The target is YbtA, an AraC-like iron acquisition regulator from Klebsiella pneumoniae.

Target sequence: MVAGQSLVMLSLVLDEHREDASCLSCHFNPMERQKLLRAKDLLLADLTQAPGVAELARESGLSVLKIKRGFRVLFNNSVYGLFQAERMQEARRRLANGNTSVMTVAADLGYANASHFSAAFQKQFGVTPSTFKRVM

Starting minibinder sequence: SAKARREALNAFKNKVEAAHKAGKVDLSDEGEVEALKEQYAALQKKLGIDDEDVREGQMEELQTSINYLKQ

Structure prediction before any mutation:
């Protein structure tokens, strides 16, 4: 009884704190959480361009306010910040896993040219895409 | 369309790079950079890019490109 009660109390406290720390119960019900995960999927479906927050709100059935708050709470990022981070992660994966040139990866991800792609890649990873590809 | 807007913004960034390489703009001069950023913001408005988060992200990308080019 006492030992089992102590383990149950610890588990309940940890679960309660984890939910409270995420603020999901304060801001988002389970349906809203699923809609936010859907909004993330919609955002990342085409890494050449970010949809606007108003468009994500309409497509996911959430308010603009809920989208902005949800992305901060659940994904630790602004809407555009998450898009850009994921675009650079995809760029990194393609440079690491293939014979695809830096110029081709840049074009496929919607960059004007290799210079602007290199700027974004270097900001994210601390090295140019050419240097990254050479060391791989 | 979203593609047309992306291409217009990319064309602007290409013009900035070309002007820099030709010595027609000094990207180390804060006044010239601010003028370029004002032109870019006007382009965003002309293109109907109304989302504040998107505009801020695009402006950050322009600044990132400027910082890279002026090295």
């Amino acid at each position: 009884m006492v030992a089992g009660q102590s383990l149950v109390m610890l588990s309940l406290v940890l679960d309660e704190h984890r939910e409270d720390a995420s603020c999901l119960s304060c801001h988002f019900n389970p349906m809203e959480r699923q809609k936010l995960l859907r909004a993330k999927d919609l955002l990342l479906a085409d890494l050449t361009q970010a949809p606007g927050v108003a468009e994500l709100a309409r497509e996911s059935g959430l308010s603009v306010l809920k989208i902005k708050r949800g992305f901060r709470v659940l994904f630790n990022n602004s809407v555009y910040g998450l898009f850009q981070a994921e675009r650079m992660q995809e760029a990194r994966r393609r440079l690491a896993n293939g014979n695809t040139s830096v110029m081709t990866v840049a074009a496929d991800l919607g960059y004007a040219n290799a210079s602007h792609f290199s700027a974004a890649f270097q900001k994210q990873f601390g090295v140019t895409p050419s240097t990254f590809k050479r060391v791989m | 369309s979203a593609k047309a807007r992306r291409e217009a913004l990319n064309a602007f960034k290409n013009k900035v790079e070309a002007a820099h390489k030709a010595g027609k703009v000094d990207l180390s001069d804060e006044g010239e950079v601010e003028a370029l950023k004002e032109q870019y913001a006007a382009l965003q408005k002309k293109l109907g890019i109304d989302d504040e988060d998107v505009r801020e992200g695009q402006m950050e990308e322009l600044q990132t490109s400027i910082n890279y080019l002026k090295q």

However plausible they look, the structures and binding effects described here are computed predictions, not measurements.

## Mutant 1: V54Q

What happens when V54Q puts a longer, polar side chain in the binder's helix 3?

Result: The replacement is computed to be favorable. V54 only grazes target P51, G52 and Y80, whereas Q54 rests against Y80 and hydrogen-bonds to the backbone of target A50. Glutamine probably helps by supplying the reach and amide group that valine lacks. This mutant becomes the parent, the design on which further replacements are made.

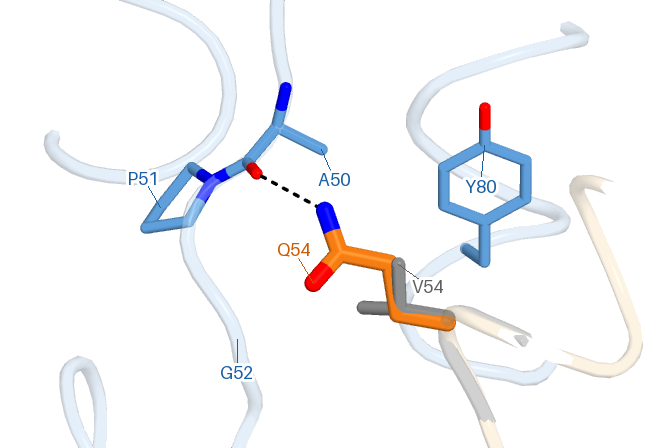
V54Q, with the old side chain in gray, the new one in orange, and target A50, P51, G52 and Y80 in blue. These views use one predicted model apiece and draw its polar contacts as dashes; the text goes by what most predictions agree on, which may be fewer bonds.

## Mutant 2: N10F

How does the binder respond when N10F trades an amide in helix 1 for an aromatic ring?

Result: This is computed to be strongly unfavorable, and the parent stays. N10 hydrogen-bonds to the backbone of target G110 and lies against A112. A phenylalanine side chain cannot make that bond, which may contribute, but the mutant cannot be placed reliably on the target.

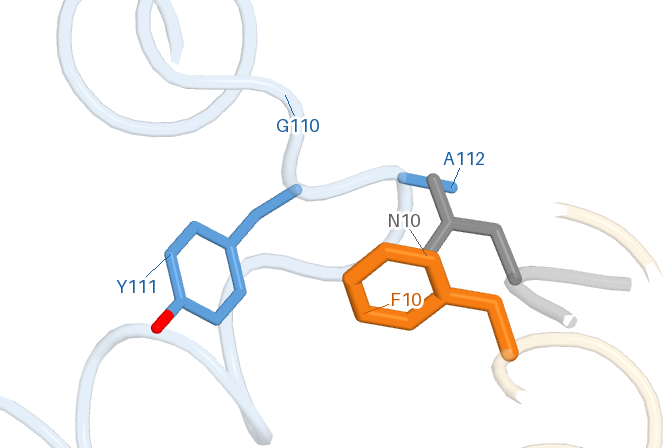
N10F beside target G110, Y111 and A112.

## Mutant 3: A2S

What does A2S do by adding a hydroxyl near the start of helix 1?

Result: The change is computed to be unfavorable and is dropped. A2 just brushes target Q49, while S2 packs against it and hydrogen-bonds to the backbone of target A50. Elsewhere, binder D53 loses its hydrogen bond to the backbone of target Y80, a cost that may outweigh the local gain.

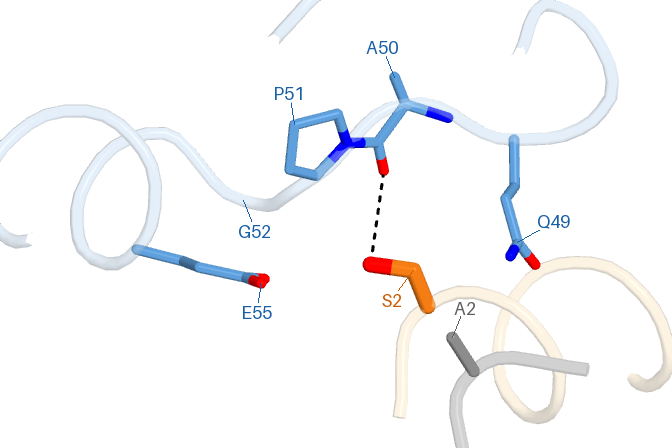
A2S with target Q49, A50, P51, G52 and E55.

## Mutant 4: T64F

What follows when T64F makes a small polar position in helix 3 large and nonpolar?

Result: The mutant is computed to be unfavorable, so threonine remains. T64 touches target A119 and K123 and hydrogen-bonds to the latter. F64 keeps the packing and adds target Q122, but gives up that bond. Although binder E60 gains a salt bridge to K123, hydrogen bonds from binder D53 to the target Y80 backbone and from binder S65 to target H116 disappear. The gains apparently do not repay these losses.

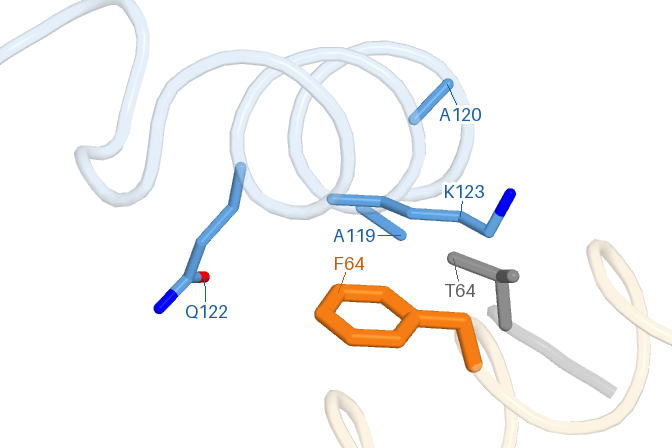
T64F among target A119, A120, Q122 and K123.

## Mutant 5: N10T

How does N10T fare, keeping this helix 1 position small and polar?

Result: Threonine is computed to be strongly unfavorable and is not kept. With no dependable model of the complex, the cause is uncertain. Its shorter, branched side chain may miss the target G110 backbone that asparagine reaches.

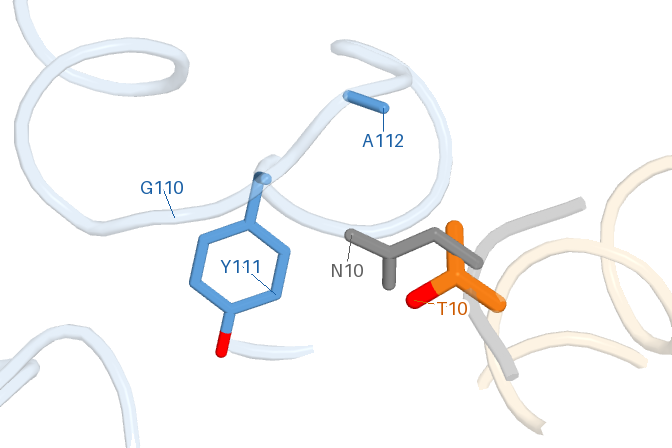
N10T near target G110, Y111 and A112.

## Mutant 6: E61Y

What is the effect of E61Y, which exchanges an acid in helix 3 for a polar aromatic?

Result: The exchange is computed to be strongly unfavorable, leaving the parent unchanged. E61 forms a salt bridge with target R87 and both packs against and hydrogen-bonds to target Y80. The mutant's placement is uncertain, but losing the negative charge opposite R87 is a likely penalty.

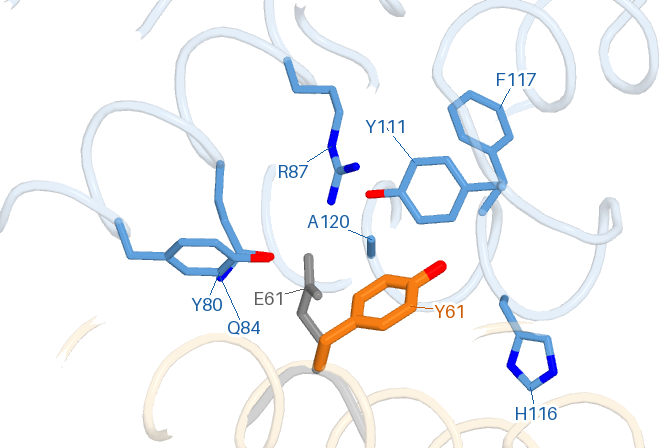
E61Y laid onto the parent's pose, with target Y80, Q84, R87 and H116.

## Mutant 7: D51R

What happens when D51R reverses a charge in the loop before helix 3?

Result: The reversal is computed to be strongly unfavorable and is discarded. In the parent, D51 sits against target V53. No trustworthy arrangement emerges for the mutant, so either arginine's bulk or its positive charge could be responsible.

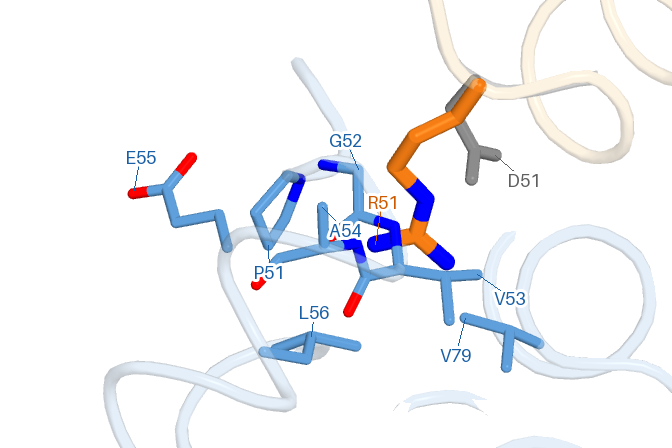
D51R overlaid on the parent's pose, near target G52, V53, A54 and E55.

## Mutant 8: Q54G

How does the design behave when Q54G removes this helix 3 side chain altogether?

Result: Glycine is computed to be strongly unfavorable, so Q54 stays. The mutant has no well-defined position on the target. Glycine has no side chain to reach target Y80 or the A50 backbone, and its flexibility may also loosen the helix.

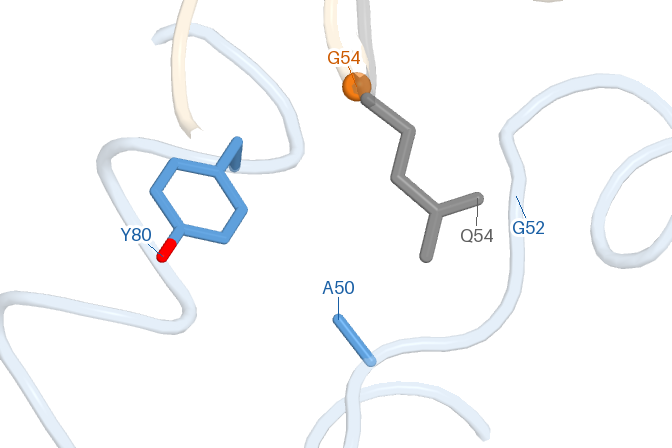
Q54G with target A50, G52 and Y80.

## Mutant 9: E61I

What about E61I, which places a branched hydrocarbon in helix 3?

Result: It is computed to be strongly unfavorable and is set aside, with no reliable bound structure. Isoleucine can neither hydrogen-bond to target Y80 nor pair with R87. Since tyrosine also fares poorly, the carboxylate itself seems to matter.

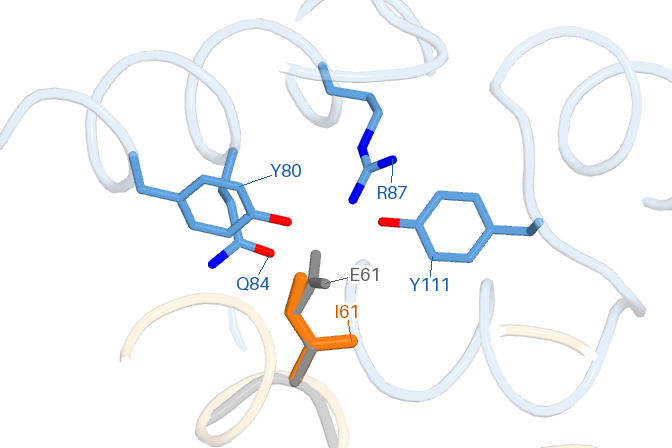
E61I superimposed on the parent's pose, with target Y80, Q84, R87 and Y111.

## Mutant 10: S65F

What comes of S65F, which swaps a hydroxyl in helix 3 for a phenyl ring?

Result: The swap is computed to be favorable and gives the new parent. S65 hydrogen-bonds to target H116, whereas F65 lies against both S115 and H116. Binder Y68 also gains contact with S115, and binder Q71 bonds to target Q122.

Helix 1 pays a price: R6 stops packing against target T48, N10 loses its bond to the target G110 backbone, and the K13 backbone loses its bond to H116. Broader packing along helix 3 plausibly outweighs these losses.

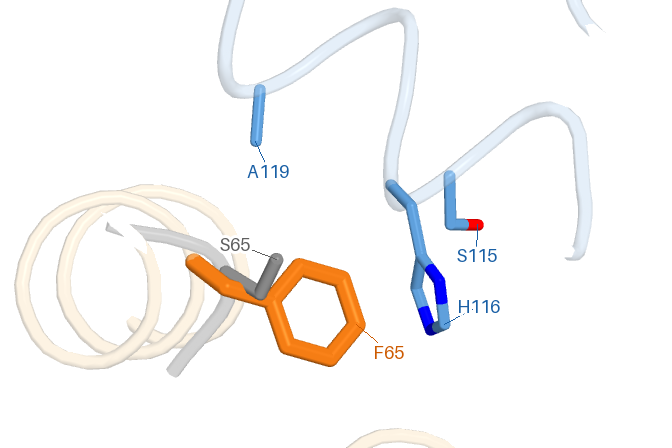
S65F beside target S115, H116 and A119.

## Mutant 11: R6N

Does it matter if R6N shortens and neutralizes a side chain in helix 1?

Result: The replacement is computed to be unfavorable, and arginine is retained. R6 only skims target T48, Q49 and G110, and N6 makes no lasting contact. Binder D51 gains a salt bridge with target K68 but loses its bond to the V53 backbone, while binder D53 loses bonds to target S78 and the Y80 backbone. These distant changes may explain more than the local one.

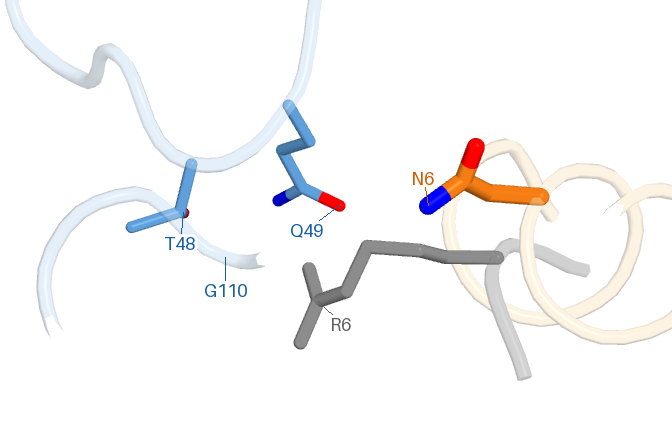
R6N near target T48, Q49 and G110.

## Mutant 12: F65E

How does F65E fare, putting a negative charge in place of the helix 3 ring?

Result: Glutamate is computed to be strongly unfavorable, so F65 is kept. The ring's packing against target S115 and H116 is removed, and the mutant finds no convincing fit. With serine also ranking below phenylalanine, this patch appears to prefer a broad nonpolar face.

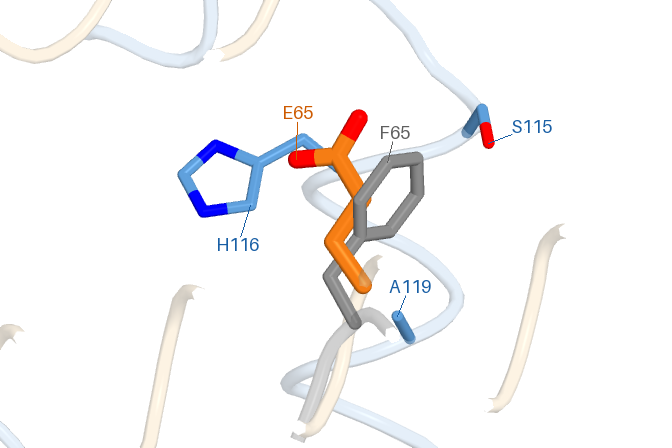
F65E with target S115, H116 and A119.

## Mutant 13: D53Y

What happens when D53Y replaces a short acid early in helix 3 with an aromatic?

Result: This mutant is computed to be strongly unfavorable, and the parent stands. D53 hydrogen-bonds to target S78 and the backbone of Y80. Tyrosine probably cannot reproduce that close polar geometry, though its own contacts cannot be modelled with confidence.

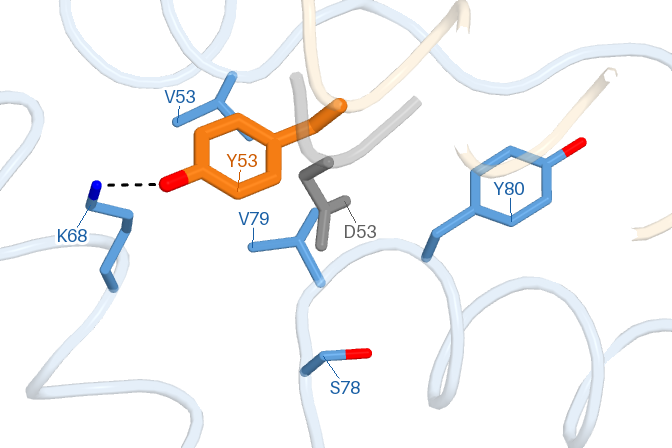
D53Y among target K68, S78, V79 and Y80.

## Mutant 14: K13Y

What happens when K13Y replaces a flexible, basic side chain in helix 1 with an aromatic?

Result: Tyrosine is computed to be strongly favorable, and the mutant becomes the parent. K13 rests against target H116, while Y13 covers both H116 and N113. Binder R6 now packs against and hydrogen-bonds to target T48, and binder N10 recovers its bond to the target G110 backbone. Bonds from binder N14 to H116 and from binder Q71 to target Q122 are lost. The rigid ring may seat helix 1 better as a whole.

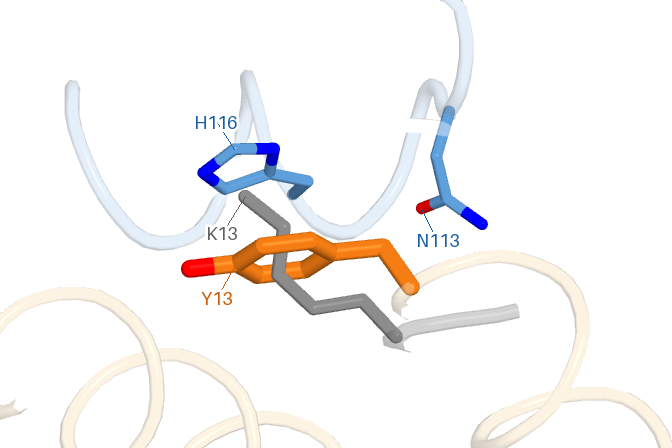
K13Y beside target N113 and H116.

## Mutant 15: A2S

How does A2S, at the start of helix 1, behave in the present parent?

Result: It is computed to be about neutral and is not adopted. Serine again turns a glancing contact with target Q49 into packing, this time without the bond to target A50 or the loss at binder D53. That extra packing alone seems to add little.

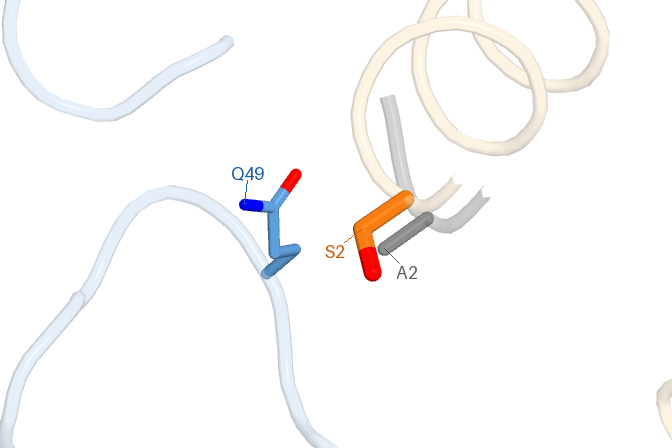
A2S next to target Q49.

## Mutant 16: N10F

What does N10F do in helix 1 now that the parent carries Y13 and F65?

Result: The ring is computed to be unfavorable, though less severely than before, and N10 stays. F10 spreads across target G110, Y111, A112 and H116 but forfeits the hydrogen bond to the G110 backbone. Binder R6 also loses its bond and packing with target T48, and binder F65 loses contact with target N113. Asparagine's specific fit appears to be worth more than wider coverage.

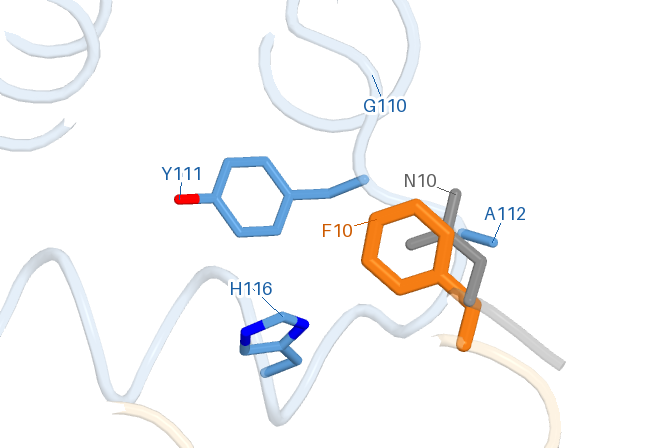
N10F with target G110, Y111, A112 and H116.

## What the predictions favor

The best design carries K13Y+V54Q+S65F. It is computed to be far more favorable than the starting binder, and its interface is predicted with confidence.

Final sequence: SAKARREALNAFYNKVEAAHKAGKVDLSDEGEVEALKEQYAALQKKLGIDDEDQREGQMEELQTFINYLKQ

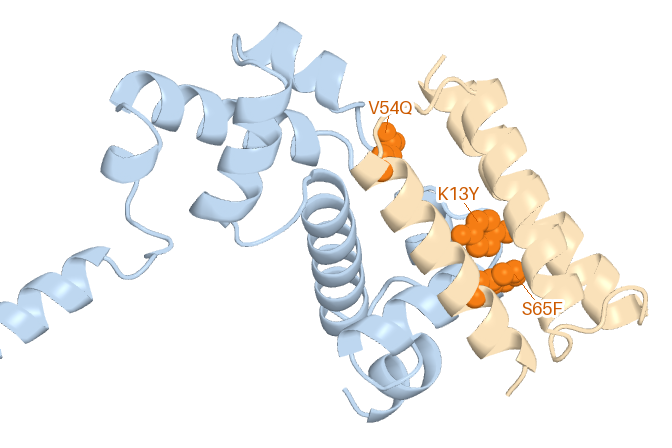
The whole final complex, with the target in pale blue, the binder in pale orange, and the side chains from K13Y+V54Q+S65F as orange spheres.

The predictions favor aromatic side chains at binder positions 13 and 65, which together cover target N113, S115 and H116. Binder Y68 extends this packing toward target S118, A119 and Q122, and binder N14 and E17 hydrogen-bond to N113, although no mutant tests these positions.

Around that patch, the preference is for polar side chains of suitable length and charge. In helix 1, these are R6, reaching target T48 and Q49, and N10, bonding to the target G110 backbone. Farther along the binder, D51 pairs with target K68, D53 sits against target S78, E61 pairs with target R87, and T64 bonds to target K123. Glutamine is preferred at binder position 54, where it still packs against target Y80, though its earlier bond to A50 is absent from the final model.

The predictions argue against replacing the binder's acids at 51, 53 and 61, shortening R6 or Q54, putting an acid at 65, or exchanging N10 even for another small polar residue such as threonine. They also discourage adding rings indiscriminately: at positions 10 and 64, phenylalanine can touch more of the target, yet it sacrifices hydrogen bonds and is computed to be unfavorable.